User: The target is a helix-turn-helix transcriptional regulator from Mobiluncus mulieris, and the binder is a 91-residue minibinder.

Target sequence: MVPKILNPTLIAVLRSELARKEISLVTLAERLDMPLPAVTRIFVEVEPLTVDTASQIADVLHRDLAGIIRQAKYAKAHYPNMGEPDPAERSAA

Starting binder: SEAEQIIENARANFKSIAEEAIAKGKSEKQTKRLVKKALDFAEDGFAMFRRKKGLEGDYKLARRVIREFKKIYKEVFKTVTKTIAALKAAQ

Backbone model:
Amino acid sequence: MVPKILNPTLIAVLRSELARKEISLVTLAERLDMPLPAVTRIFVEVEPLTVDTASQIADVLHRDLAGIIRQAKYAKAHYPNMGEPDPAERSAA
Amino acid sequence: SEAEQIIENARANFKSIAEEAIAKGKSEKQTKRLVKKALDFAEDGFAMFRRKKGLEGDYKLARRVIREFKKIYKEVFKTVTKTIAALKAAQ
């Protein structure tokens, strides 16, 4: 199960890895055998990223899920604003 | 053509994101923000397409497709505004 507190950071890491490998969401959807709108909803975060889907994306990236999660944890520790709301939104809360 | 397919993919995505966000009770502002993210993805995908096809120098193609993306984006924004207003009036 992907912890919900890591979800925005994990999405950001996955986007960065896909961009680095020049994999568009169209190509990703084809490789996942998923409709493009379904993949897009996950990446705009209107729909949650499941463990099964995260694992399949990791396979496309030639990574295991544990490695991707460790990368997300590292990014959160060193770039704490990745995947977080604006400071203005934080102040308003 | 591939360019037409790129434009139609964007149309389907922008509409799908708006519909799903409204169905989940998102505000007009939240829905428009999500559609903006979908526009960013469409622009990124189009840039990747141009690199893979060696079309980075075809500025006429790039301008045409970006104009179509923005046209669809504006149409979806108007639909979101009208749909949410209609939902509020029905309450």
């Amino acid at each position: 199960m992907v912890p919900k507190i890591l979800n925005p950071t994990l999405i950001a890491v996955l986007r960065s890895e896909l961009a680095r490998k020049e994999i568009s969401l169209v190509t990703l959807a084809e490789r996942l055998d998923m409709p493009l709108p379904a993949v897009t909803r996950i990446f705009v975060e209107v729909e949650p990223l499941t463990v099964d889907t995260a694992s399949q994306i990791a396979d496309v990236l030639h990574r295991d899920l544990a490695g991707i999660i460790r990368q997300a944890k590292y990014a959160k520790a060193h770039y704490p604003n990745m995947g977080e709301p604006d400071p203005a939104e934080r102040s308003a809360a | 053509s591939e360019a037409e397919q790129i434009i139609e993919n964007a149309r389907a995505n922008f509409k799908s994101i708006a519909e799903e966000a409204i169905a989940k009770g998102k505000s007009e502002k939240q829905t428009k923000r999500l559609v903006k993210k979908a526009l960013d993805f469409a622009e990124d995908g189009f840039a990747m397409f141009r690199r893979k096809k060696g079309l980075e120098g075809d500025y006429k193609l790039a301008r045409r497709v970006i104009r179509e993306f923005k046209k669809i984006y504006k149409e979806v924004f108007k639909t979101v505004t009208k749909t949410i207003a209609a939902l509020k009036a029905a309450q």

Where do they meet?

Model: Every structure and outcome here comes from computational prediction, not measurement. The site spans two patches of the target, E22 to V26 and L36 to P48. The binder's first helix runs along target L36, T40, R41 and V46, while its second reaches from target V44 and F43 to E22. Each mutant is made from, and compared with, the best design so far, called the template.

User: What do I17S, F41L and M48T do together?

Model: They are predicted to weaken binding greatly. In the template, binder I17 rests on target T40, R41 and V44, binder F41 on target R15, L25, F43 and V44, and binder M48 on target E22, I23 and S24. The mutant has no reliable placement, perhaps because three hydrophobic side chains shrink at once.

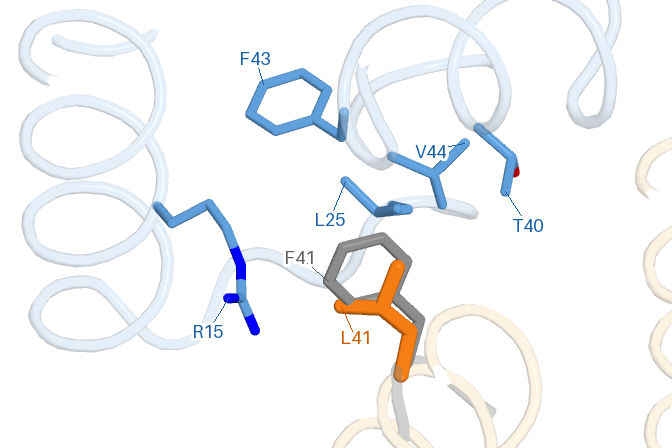
F41L overlaid on the template's pose, with the old side chain gray, the new one orange and target residues, including L25, F43 and V44, blue. Each close-up shows one of several predicted models, with close polar atoms joined by dashes; the description keeps to bonds found in a majority of the models.

User: What about K24F?

Model: It is computed to be highly unfavorable. Binder K24, in the first helix, hydrogen-bonds to the backbone of target V46. Phenylalanine's side chain cannot do that, which may be why no dependable complex emerges.

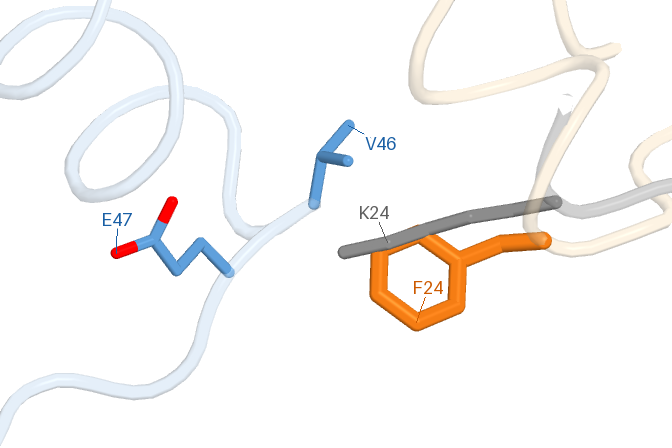
K24F beside target V46 and E47.

User: And R51H?

Model: This mutation is predicted to weaken binding. In the binder's second helix, R51 forms a salt bridge with target E22, which histidine only grazes. Binder K52 takes up contact with that glutamate instead, so the lost bridge may not be the explanation.

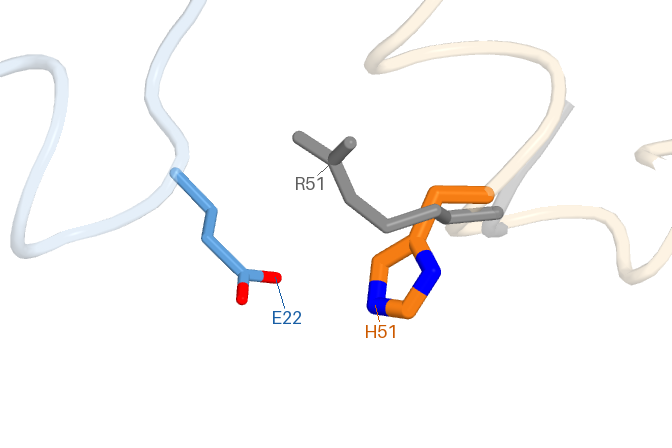
R51H beside target E22.

User: How do E19K, A21G and F41I fare?

Model: They are predicted to strengthen binding greatly, and this mutant becomes the template. Binder I41 keeps phenylalanine's contacts with target R15, L25 and F43, but not V44. Before and after, binder position 19 has no lasting contact and position 21 just brushes target V46. Binder K52 gains packing and a hydrogen bond to the backbone of target E22, while binder R51 loses its salt bridge. Isoleucine may fit the hydrophobic patch better, but no mutation can be credited alone.

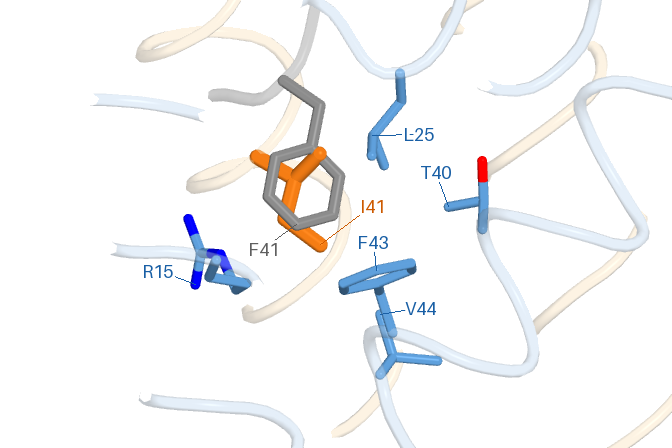
F41I among target R15, L25, T40, F43 and V44.

User: What happens with G21R, K24R and R51Q?

Model: The set is computed to be very unfavorable. Binder G21 and R51 had only glancing contacts, while binder K24 bonded to the backbone of target V46. The mutant cannot be placed with confidence; two arginines might crowd that target loop.

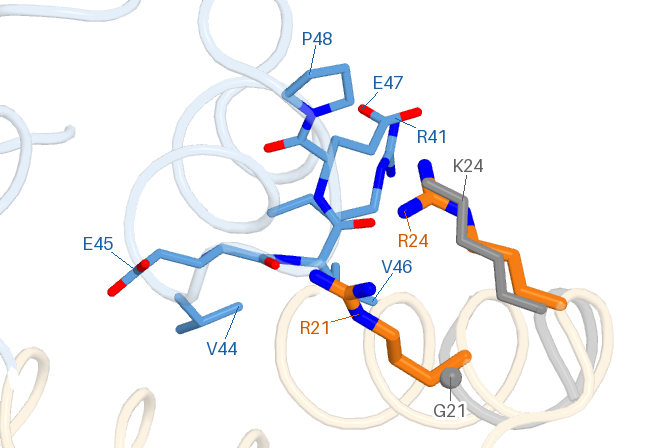
G21R and K24R overlaid on the template's pose, near target R41 and V44 to P48.

User: What does A38L do?

Model: It is predicted to weaken binding sharply. Binder A38, in the second helix, lies just within reach of target V44. Leucine yields no reliable arrangement, suggesting too little room for a larger side chain.

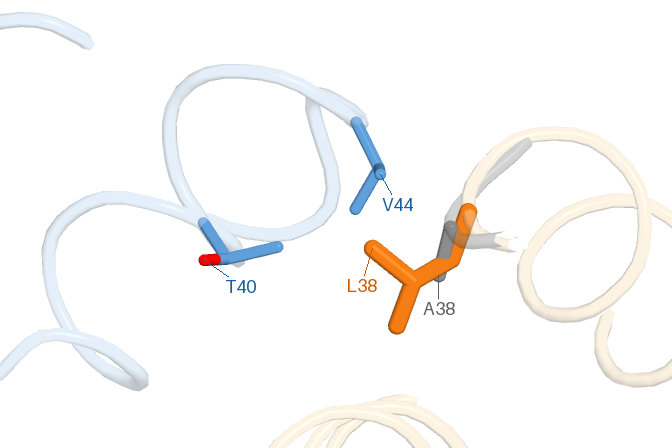
A38L overlaid on the template's pose, near target T40 and V44.

User: And D44E?

Model: Predicted binding is essentially unchanged, so the template stays. Either acid in this second-helix position forms a salt bridge with target R15. Binder R51 also regains its bridge to target E22, without evident benefit.

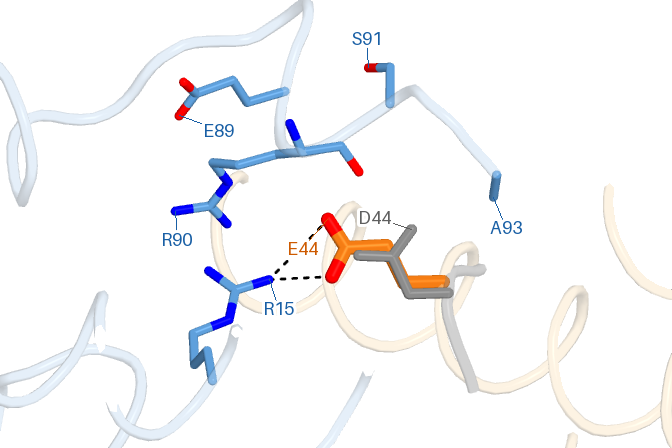
D44E with target R15, E89, R90, S91 and A93.

User: How about E20D?

Model: That is computed to be strongly unfavorable. Both acids, on the binder's first helix, lie against target R41 and V46, close to the like charge of target E47. Aspartate is one carbon shorter, but the unchanged contacts do not explain the drop.

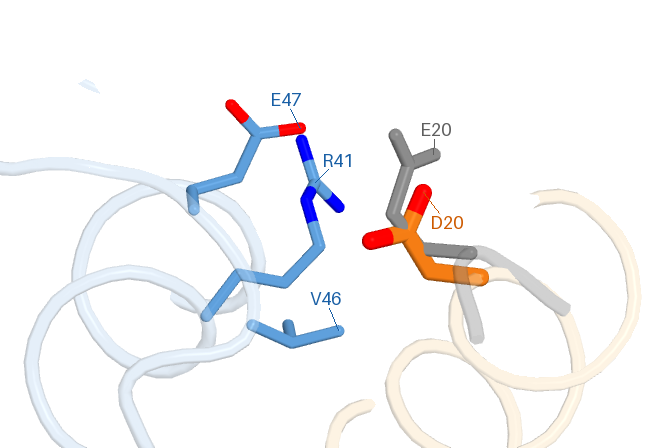
E20D beside target R41, V46 and E47.

User: What follows from M48N?

Model: It is predicted to weaken binding considerably. Binder M48 lies across target E22, I23 and S24. With asparagine the binder sits differently, and the new residue meets target V26 and hydrogen-bonds to target E30. Methionine's long, nonpolar chain probably helps hold the original arrangement.

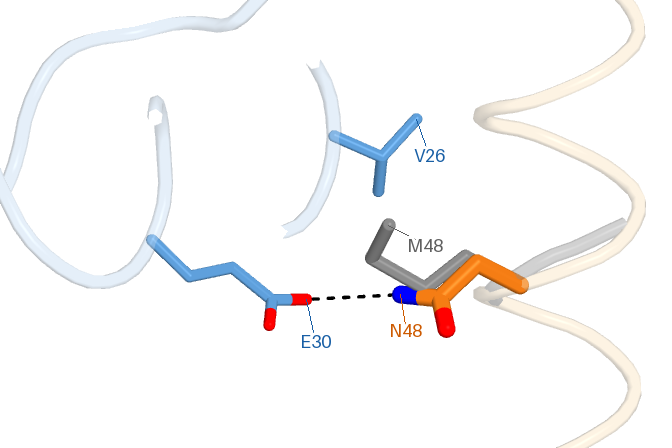
M48N near target V26 and E30, with the template overlaid on the mutant's pose.

User: And K24W, R33Q and M48F together?

Model: They are computed to be highly unfavorable. In the template, binder K24 bonds to the backbone of target V46, binder R33 leans on target P85, and binder M48 covers target E22 to S24. No convincing complex is found for the mutant. The rigid rings may fit poorly, though the three effects cannot be separated.

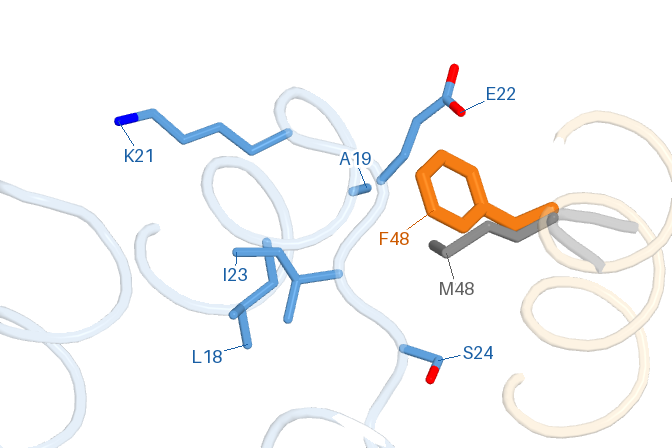
M48F overlaid on the template's pose, near target L18, A19 and K21 to S24.

User: What does E20Q give?

Model: Glutamine is predicted to weaken binding. It keeps the packing against target R41 and V46 and replaces the like-charge pairing with target E47 by a hydrogen bond. That looks helpful, so the contacts leave this result unexplained.

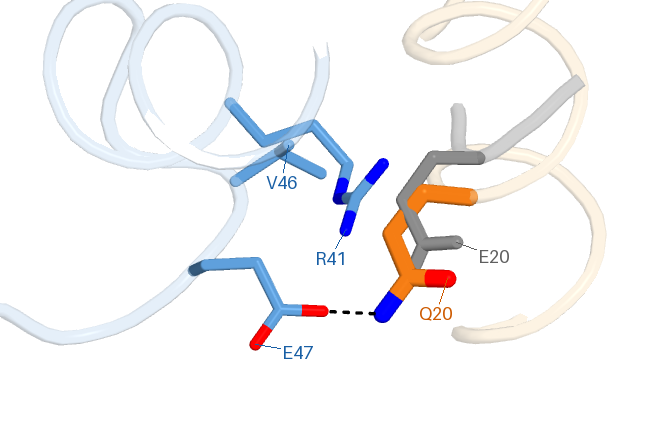
E20Q beside target R41, V46 and E47.

User: What about L34Y, R51K and K52D?

Model: These second-helix mutations are computed to be very unfavorable. Tyrosine rests on target V46 as leucine did, and binder K51 forms a salt bridge with target E22, which arginine hardly reached. Binder D52, however, loses lysine's packing and backbone hydrogen bond to that glutamate. Placing an acid near an acid is a plausible cost, but it is not isolated.

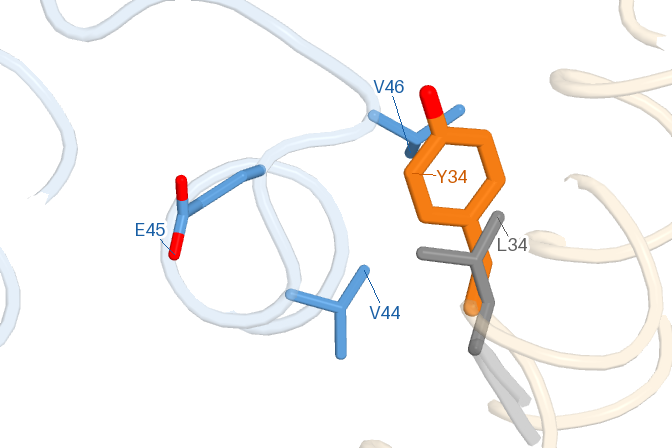
L34Y beside target V44, E45 and V46.

User: How does G45Q fare?

Model: It is predicted to strengthen binding, and is carried forward into the template. Binder G45, in the second helix, had no stable contact. Glutamine reaches target S24 and L25 and hydrogen-bonds to the latter's backbone. This added grip apparently outweighs the contact lost between binder I41 and target R15.

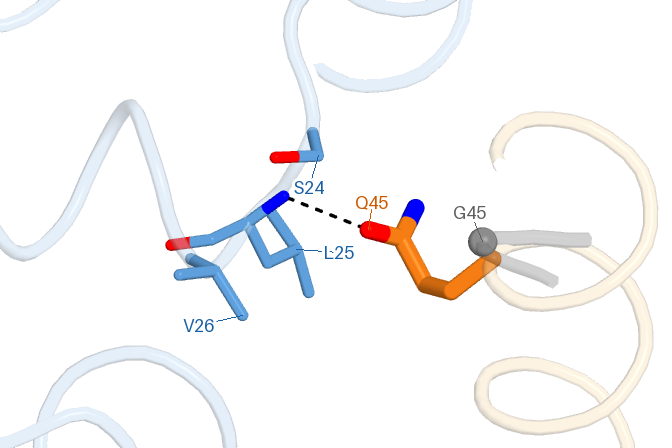
G45Q beside target S24, L25 and V26.

User: What do E20A, Q45I and V76T do?

Model: Together they are computed to be unfavorable. Binder A20 keeps target V46 but loses target R41. Binder I45 meets target V26, giving up glutamine's packing and hydrogen bond, while position 76, in the binder's third helix, has no regular contact either way. Among other shifts, binder K24 loses its backbone bond to target V46, and binder I41 trades target F43 for L25. The missing hydrogen bonds may contribute.

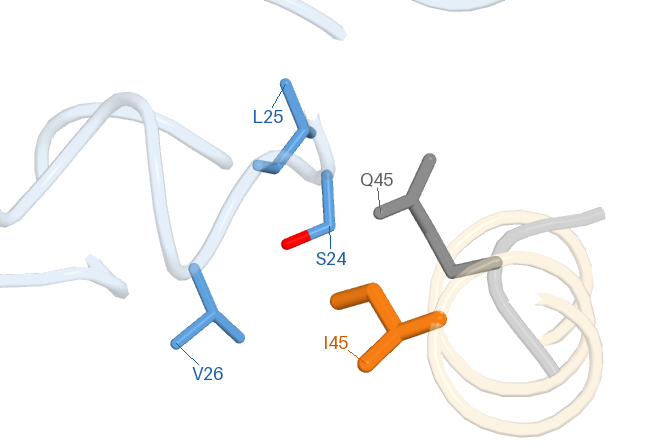
Q45I beside target S24, L25 and V26.

User: And N13Q, I17V and K26R?

Model: They are computed to be about neutral and are not kept. Binder Q13 preserves asparagine's packing against target L36 and T40 and its hydrogen bond to the threonine. Binder V17 loses target T40 but retains target R41 and V44. Binder loop residue 26 merely shifts a faint contact from target V46 to E45.

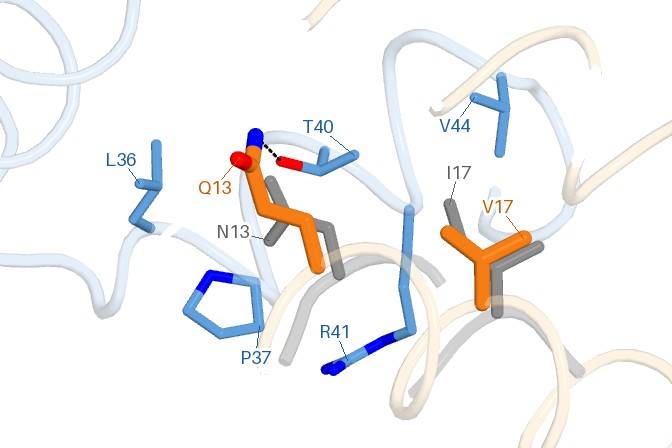
N13Q and I17V with target L36, P37, T40, R41 and V44.

User: What happens with N13G, E20R and A38G?

Model: This combination is predicted to weaken binding greatly. Binder G13 loses the contacts with target L36 and T40, and binder I17 comes off target R41. Binder G38, like alanine, only skims target V44. Binder R20 keeps its packing and gains a salt bridge with target E47, which seemingly cannot make up for the other changes.

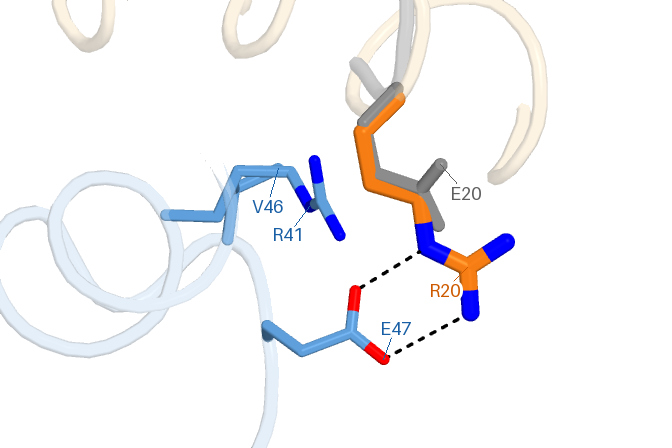
E20R beside target R41, V46 and E47.

User: How about K26M?

Model: It leaves predicted binding about the same, and the template stands. Lysine and methionine in this binder loop both scarcely reach target V46. Binder K24 gains packing against that valine, and binder I41 against target R15, to no clear effect.

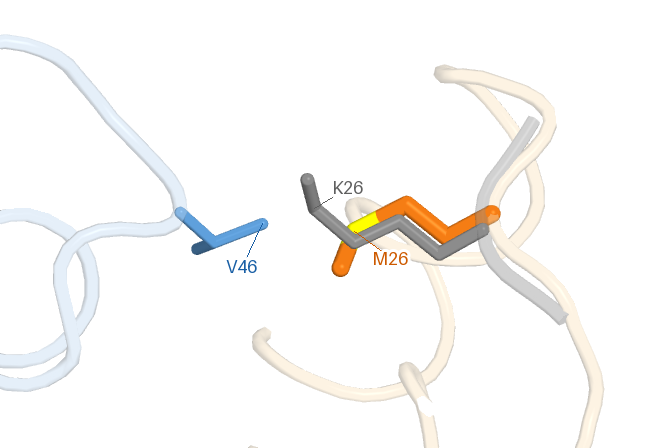
K26M near target V46.

User: What does I17E do?

Model: The mutation is computed to be strongly unfavorable. Binder I17 nestles among target T40, R41 and V44, and with glutamate no trustworthy placement appears. Burying a charge there probably costs more than the nearby arginine could repay.

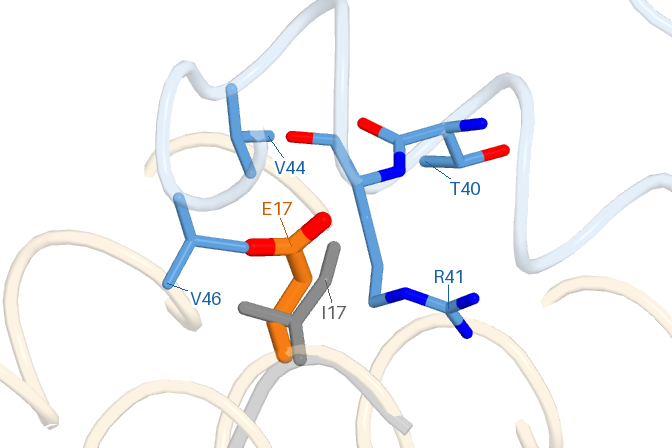
I17E overlaid on the template's pose, near target T40, R41, V44 and V46.

User: And N13Y, K37F and A38N?

Model: They are predicted to weaken binding severely. In the template, binder N13 hydrogen-bonds to target T40, binder K37 lies on target V44 and forms a salt bridge with target E45, and binder A38 brushes the same valine. The mutant's position on the target is uncertain. Lost charge pairing and added bulk are both possible causes.

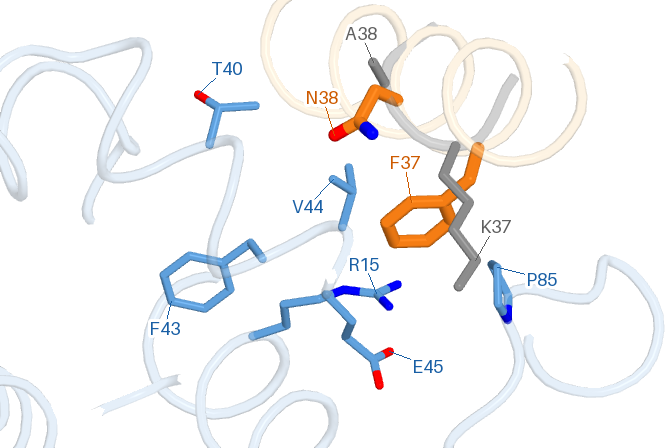
K37F and A38N overlaid on the template's pose, near target T40, F43, V44 and E45.

User: Which design is best overall?

Model: The template carrying E19K, A21G, F41I and G45Q. Together these are predicted to strengthen binding greatly over the start, and the interface is modelled with confidence.

Its sequence: SEAEQIIENARANFKSIAKEGIAKGKSEKQTKRLVKKALDIAEDQFAMFRRKKGLEGDYKLARRVIREFKKIYKEVFKTVTKTIAALKAAQ

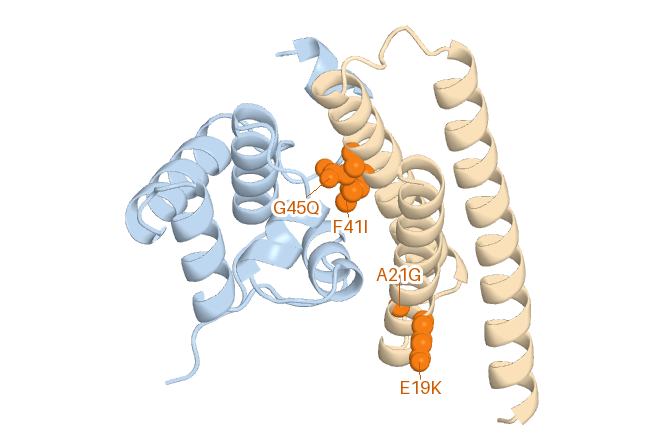
The whole final complex, with the target pale blue, the binder pale orange and side chains that differ from the start as orange spheres.

User: What does this target want from a binder?

Model: The predictions favor hydrophobic packing bordered by hydrogen bonds to the target's backbone. Binder I17 and L34 cover the area around target V44, binder I41 meets target F43, and binder M48 spans target E22 to S24. Binder K24, Q45 and K52 use long polar side chains to reach the backbones of target V46, L25 and E22, respectively.

They also favor an amide at binder position 13 for target T40, and glutamate at binder position 20 despite the nearby target E47. In the best design, binder K24 pairs with that acid, and binder K37 with target E45.

On the binder, the predictions argue against charge at 17, an aromatic ring at 24, bulk at 38, a short polar residue at 48 and histidine at 51. Loop position 26 tolerates change, and either acid serves at 44. An extra salt bridge or hydrogen bond does not by itself ensure stronger predicted binding.